# Mutating an antibody against an archaeal zinc finger protein

One arginine stands out in this glutamate-rich site, just past the second cysteine pair of a zinc finger. It belongs to our target, an archaeal Spt4/RpoE2 zinc finger domain-containing protein.

Here is the target: MIQKSGSYLACLECRRVFQKSQLKRQKKEANEQKLKCPYCGSTRFTNKFTNLILCLDPEKAQITEEIEPKIKKPGIYAFFLE

And here is the starting antibody Fv: VH: QVQLQESGPGLVKPSETLSLTCTVSGGSVSGRTHLWGWIRQPPGKGLEWIGSIYYKGNTNYNPSLKSRVTISVDTSKNQFSLKMNSMTAADTAVYYCARLGGIRRPSSGIFSDVRIYYWGQGTLVTVSS VL: QSALTQPPSVSGAPGQRVAISCTGSSAIISAENGVHWYQQLPRTAPKLLIYGNSVRFSGVPDRFSGSQSGTSASLVITGLQPEDEADYFCQSWDTSLNAVVFGTGTKVTVL

In silico complex, binder last:
């Protein structure tokens, strides 16, 4: 089985970035029809995104005020999505 | 949590210009993923998007209203505003300011898939002689 | 047809399920744009209920759910309660006009 390492998807609704392999594994384990964002439950993703930020502490990070919807958990987020 | 408050006159004479201001608190107008917009609702009727502005000054207007609408932002006051010329009785409505969000596409620089995350309380504007 | 169309009203008894449809053209409801839903209680501003077809906004009960298929979207309320009596609007993005488009609105009545 050939697996493409390093491929990433961003959730279109919460902007959080995930490894595509993680999302595929979760879909298979849950026996679901679509990839699902583990943070917000959205099924909408993109592989075209830019301006990544790392949020370590959302309660202290100034950047959380600049992102819609507001970041509530640590993670990697994309500012711009296609 | 962000809060939005409309201010301005509740009564406007026909043919005159409506001028409304929205004061933003609990957040900054300068968010990179935020749009700031105006929506109106005639009494007992549906919602109509008027337009939006990005804090750097880029605007987007409802095509049916574009010829008489100006939206502006003042980052030093954390406010944005609406001017609408040539008011008529058909423009009587509750006017809401709002914080919107969307997807900013790098290829075009234009926001898309725009939705409204937070609404102001609304202010009734009546156009009457 | 350039608008999002909703039924003018739906009703249900407490505890029942109601569904509100939202139908538009492929330029308005498509895979590239989400459908968003707002609840407007009497004499209040609208508030965001569901965005991106199916994501509940903060504080929204799980008896509210949304979905999209083809050129149609649906808001479902299960376990209908008296406080759910309100107007509900769908909303999407018209990519060809670069414009926000609202649905015609649906009044939910709790019997």
């Amino acid at each position: 089985m050939i697996q493409k390492s390093g491929s990433y998807l961003a959730c279109l609704e919460c902007r959080r970035v995930f490894q595509k392999s993680q999302l595929k594994r979760q879909k298979k384990e849950a026996n679901e029809q679509k990839l699902k964002c583990p943070y917000c439950g959205s099924t909408r993703f993109t592989n075209k995104f830019t301006n990544l930020i790392l949020c370590l502490d959302p309660e202290k990070a100034q950047i959380t005020e600049e992102i819609e919807p507001k970041i509530k958990k640590p993670g990697i987020y994309a500012f711009f999505l296609e | 949590q962000v809060q939005l408050q409309e201010s301005g006159p509740g009564l406007v004479k026909p043919s005159e210009t409506l001028s409304l201001t929205c004061t933003v608190s609990g957040g900054s107008v300068s968010g990179r993923t935020h749009l700031w917009g105006w929506i109106r609702q005639p009494p007992g009727k549906g919602l109509e998007w008027i337009g939006s502005i990005y804090y750097k000054g880029n605007t987007n207007y409802n095509p049916s209203l574009k010829s008489r609408v100006t939206i502006s932002v003042d980052t030093s006051k954390n406010q944005f505003s609406l001017k609408m010329n040539s008011m008529t009785a058909a423009d009587t409505a509750v006017y809401y300011c709002a914080r919107l969000g969307g997807i900013r596409r790098p290829s075009s620089g234009i926001f898309s898939d725009v939705r409204i995350y937070y609404w102001g309380q609304g202010t009734l504007v009546t156009v009457s002689s | 047809q350039s608008a999002l169309t909703q039924p003018p009203s739906v009703s249900g008894a407490p505890g029942q399920r109601v569904a509100i449809s939202c139908t538009g053209s492929s330029a308005i409801i498509s895979a590239e744009n989400g459908v968003h839903w707002y609840q407007q209680l009497p004499r209040t501003a609208p508030k965001l209920l569901i965005y991106g077809n199916s994501v509940r906004f903060s504080g929204v009960p799980d008896r509210f759910s949304g979905s999209q298929s083809g050129t149609s979207a649906s808001l479902v309320i299960t376990g209908l309660q008296p406080e759910d009596e309100a107007d509900y609007f769908c909303q999407s993005w018209d990519t060809s006009l670069n414009a926000v488009v609202f649905g015609t609105g649906t009044k939910v009545t709790v019997l």

Every structure and binding change we discuss is computed, with nothing measured at the bench. Antibody residues are labelled heavy or light and numbered sequentially along each chain. We compare each mutant with the parent, meaning the best design so far.

1. We begin with heavy H34Y + light A31E. The histidine hydrogen-bonds to the backbone of target E65 and lies against E66, I67 and E68, while the alanine grazes target R44. The pair is predicted to make a tighter binder, and it becomes the parent. Both new residues repeat the old contacts, so the gain has no evident cause, and we cannot credit either alone.

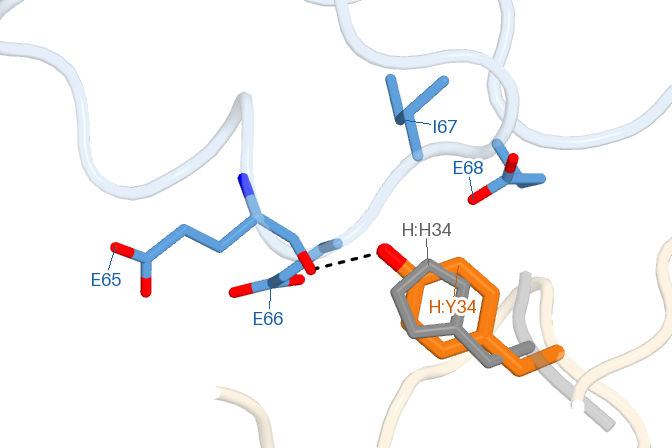
Heavy H34Y is shown with the old side chain gray, the new one orange, and target E65, E66, I67 and E68 blue. In every panel, a dashed line is a polar contact in that particular model; the text follows the consensus of the predictions, so the two can differ.

2. Light G52Y replaces a glycine that just brushes target E13 and R44. Modelling suggests far poorer binding, so the parent stays. No reliable pose emerges, and we can only suspect that the ring lacks room.

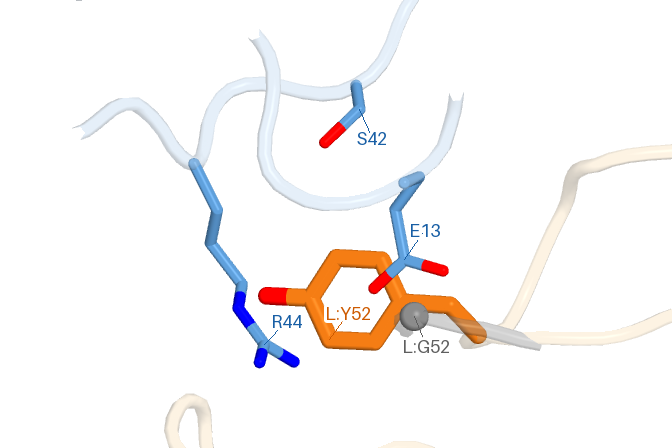
Light G52Y is shown with target E13, S42 and R44.

3. Here we examine heavy D113Q. The aspartate forms a salt bridge with target R44, close to the like charge of E13. Predicted binding is diminished. Glutamine still hydrogen-bonds to target R44, but the salt bridge seems worth more than relief from the repulsion.

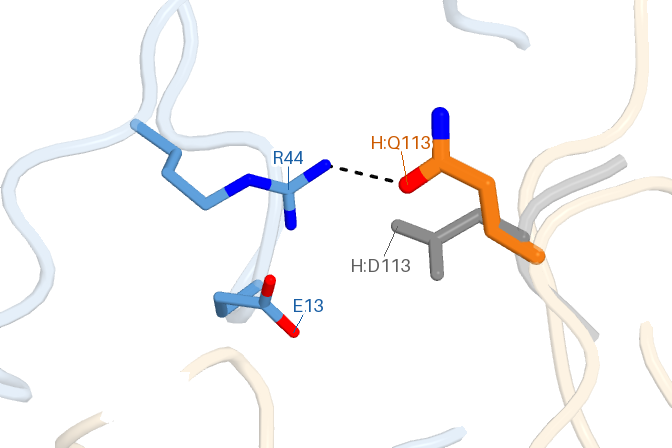
Heavy D113Q appears with target E13 and R44.

4. Heavy P106L changes a proline resting against target E82. Computed affinity is improved, and we carry the leucine forward. It makes no lasting target contact itself. Elsewhere, heavy R32 and T33 gain backbone hydrogen bonds to target E66, while heavy Y34 leaves target I67. Perhaps removing the rigid proline lets the loops settle differently.

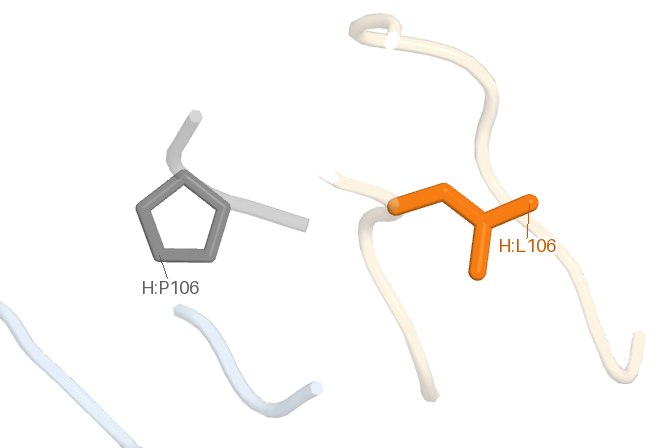
Heavy P106L is shown with the old binder laid onto the new pose and no target residue near enough to draw.

5. In heavy G31D + R105Q, the glycine skims target E66, while the arginine lies against target F80 and pairs backbones with L81. This is expected to make a much looser binder than the parent. Without a trustworthy pose we cannot assign a cause, though an aspartate near target E66 could be repelled.

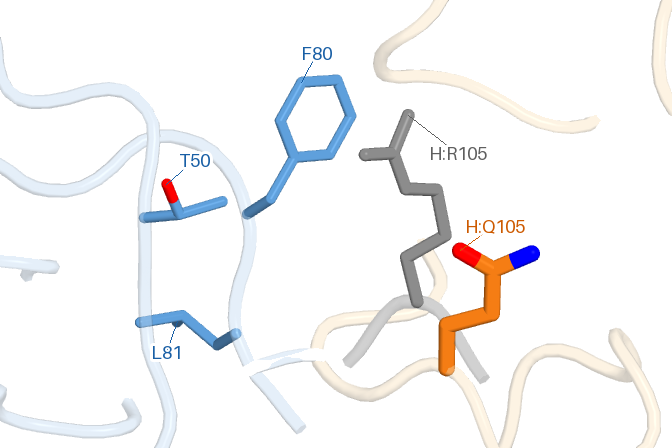
Heavy R105Q appears with target T50, F80 and L81.

6. Heavy Y117D replaces a ring that leans on target E68. The calculation suggests poorer binding. Aspartate still touches that glutamate, but now two negative charges meet, which probably explains the loss.

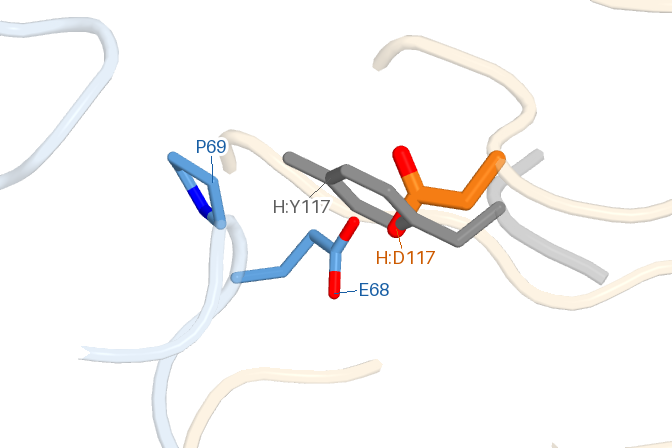
Heavy Y117D is shown with target E68 and P69.

7. Now consider heavy R32L + Y34H. The arginine forms a salt bridge with target E66 and rests on F79. The tyrosine hydrogen-bonds to the backbone of target E65 and touches E65, E66 and E68. Binding is predicted to weaken. Leucine retains target F79 but cannot make the salt bridge, and histidine keeps the hydrogen bond but trades packing on target E65 and E68 for I67. Either mutation could be responsible.

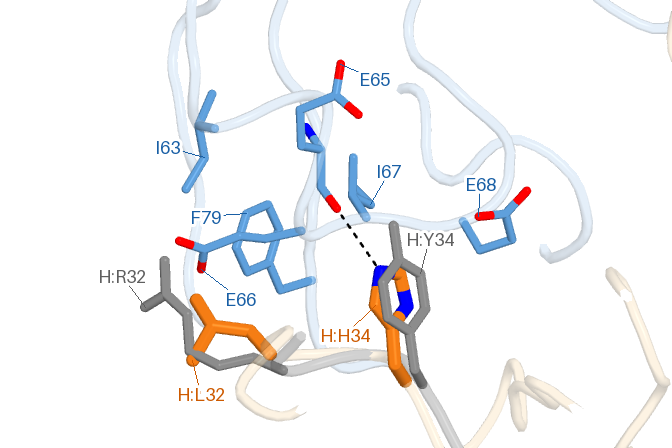
Heavy R32L + Y34H appears with target I63, E65 through E68, and F79.

8. Heavy I103L alters a side chain nestled among target L12, E13, R15 and L81. Expected affinity is compromised. Leucine reaches only target L12 and E13, and heavy T33 loses contacts too. The two side chains are similarly hydrophobic, so shape probably matters, with isoleucine's earlier branch fitting better.

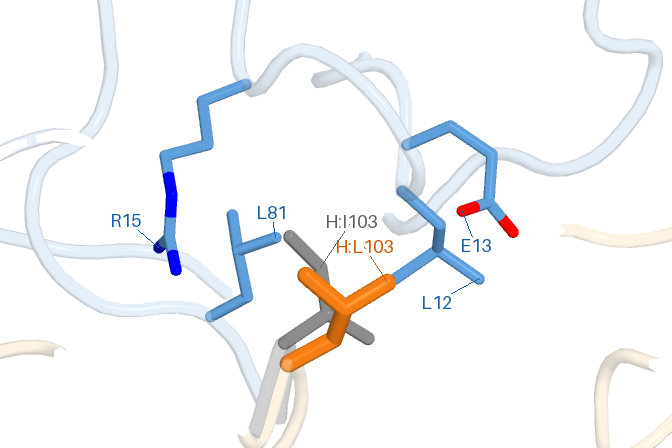
Heavy I103L is shown with target L12, E13, R15 and L81.

9. Heavy R32K + I103L changes that same isoleucine along with the arginine that meets target E66 and F79. The mutant is predicted to be a looser binder than the parent. Lysine holds target F79 but loses E66, and leucine again misses target R15. Positive charge alone apparently does not preserve the salt bridge, although the leucine could account for the outcome by itself.

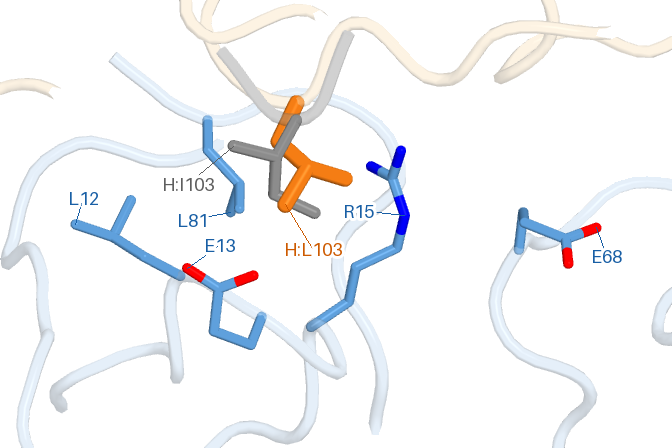
Heavy I103L appears with target L12, E13, R15, E68 and L81.

10. Heavy R105F replaces the arginine that contacts target F80 and the backbone of L81. Modelling points to poorer binding. Phenylalanine makes neither contact and only grazes target L81 and E82. A long, flexible side chain may suit this backbone pairing better than a ring does.

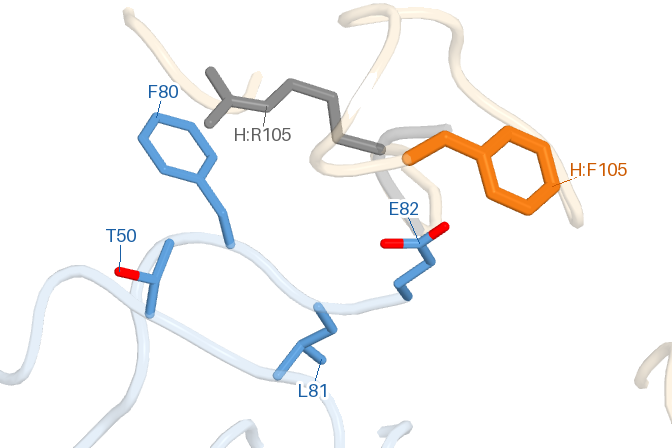
Heavy R105F is shown with target T50, F80, L81 and E82.

11. With heavy D113S we return to the aspartate paired with target R44. Computed binding is diminished. Serine finds no steady partner, and new contacts from other heavy residues do not compensate. As with glutamine, losing the charge is the likely cost.

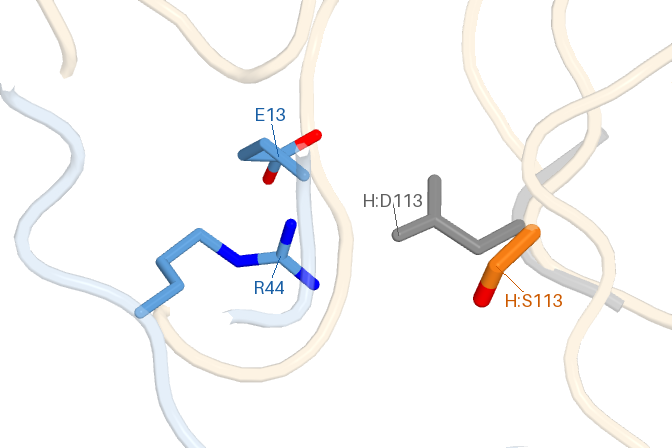
Heavy D113S appears with target E13 and R44.

12. Heavy R32L + R105G exchanges two arginines, the first at target E66 and F79, the second at target F80 and L81. Predicted affinity is severely compromised. Leucine keeps target F79 and a backbone hydrogen bond to E66, but the salt bridge goes, and glycine hardly reaches the target. Weakening two anchors at once may explain the large drop.

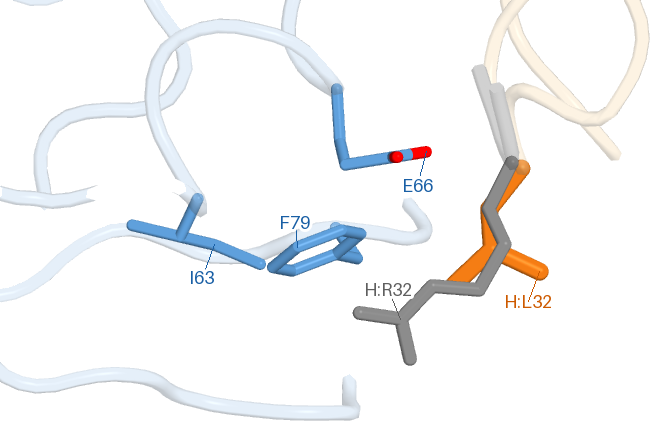
Heavy R32L is shown with target I63, E66 and F79.

13. Heavy Y34F takes the hydroxyl off the tyrosine that bonds to the backbone of target E65 and touches E65, E66 and E68. This is predicted to give a tighter binder, which becomes the parent. The hydrogen bond disappears, but the ring now covers target I67 as well. Packing appears to matter more here than that polar contact.

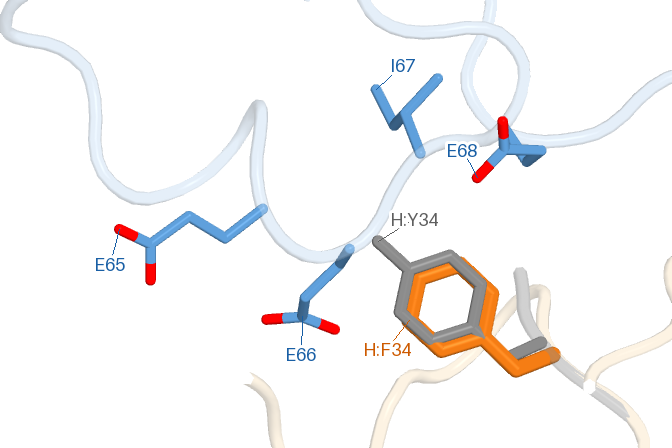
Heavy Y34F appears with target E65, E66, I67 and E68.

14. In heavy Y117W + light G52N, the tyrosine rests on target E68 and the glycine skims target E13 and R44. The prediction is poorer binding. Tryptophan adds target P69, and asparagine hydrogen-bonds to target E13. However, light V55 loses target E13, and heavy R32 and R104 give up hydrogen bonds. The added bulk may displace existing contacts, though we cannot say which mutation does so.

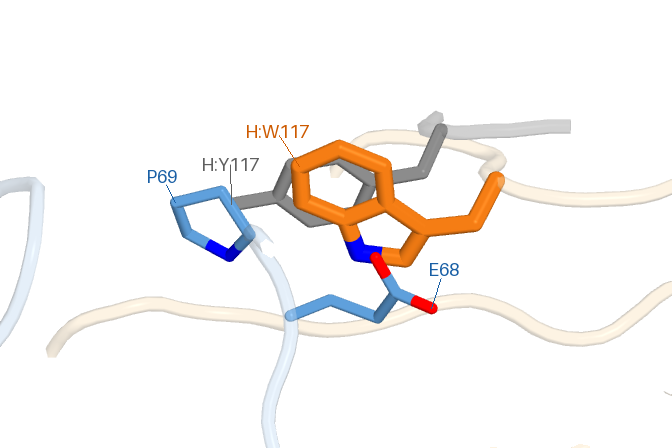
Heavy Y117W is shown with target E68 and P69.

15. Here we examine heavy R99Y + light T95S. The arginine forms a salt bridge with target E68, while the threonine has no stable target contact. Binding is expected to weaken, so the parent stays. Tyrosine merely lies against target E68, serine remains uninvolved, and light S58 loses its hydrogen bond to target K72. The missing salt bridge is a plausible cause, but neither mutation is tested alone.

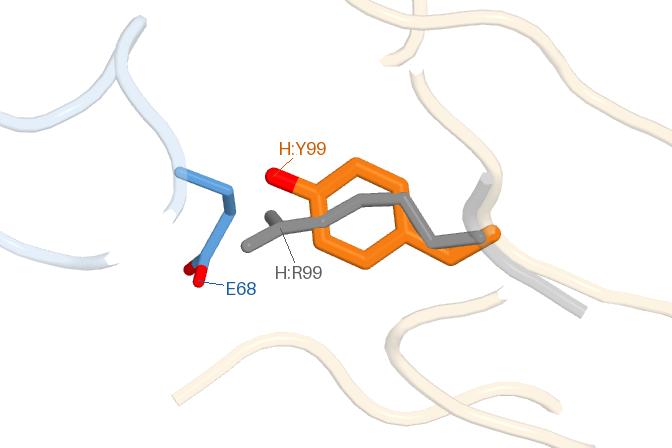
Heavy R99Y appears with target E68.

The best design overall is mutant 13, which differs from the start by heavy H34F + heavy P106L + light A31E. It is predicted to bind far better than the starting antibody, with a confidently modelled interface.

Its sequence is: VH: QVQLQESGPGLVKPSETLSLTCTVSGGSVSGRTFLWGWIRQPPGKGLEWIGSIYYKGNTNYNPSLKSRVTISVDTSKNQFSLKMNSMTAADTAVYYCARLGGIRRLSSGIFSDVRIYYWGQGTLVTVSS VL: QSALTQPPSVSGAPGQRVAISCTGSSAIISEENGVHWYQQLPRTAPKLLIYGNSVRFSGVPDRFSGSQSGTSASLVITGLQPEDEADYFCQSWDTSLNAVVFGTGTKVTVL

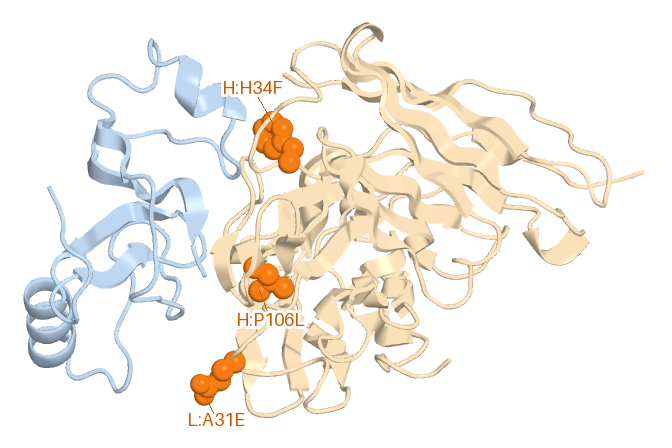
The whole final complex is shown with the target pale blue, the antibody pale orange, and side chains that differ from the start as orange spheres.

So what does this target want? Along its acidic stretch from E65 to E68, the predictions favor arginines and rings. Heavy R32 pairs with target E66, and heavy R99 with target E68, although both are mutated only in combination. Phenylalanine does best at heavy 34, and heavy 117 prefers tyrosine to aspartate.

Around target L12, F80 and L81, they favor the branched shape of heavy I103 and the long side chain of heavy R105, with leucine preferred to proline at heavy 106, probably for indirect reasons. At the zinc finger, they favor a negative charge at heavy 113, facing target R44.

They argue against an acid next to target E68, a bulky ring at light 52 or heavy 105, and trading salt bridges for neutral contacts. Extra contacts alone do not guarantee better predicted binding.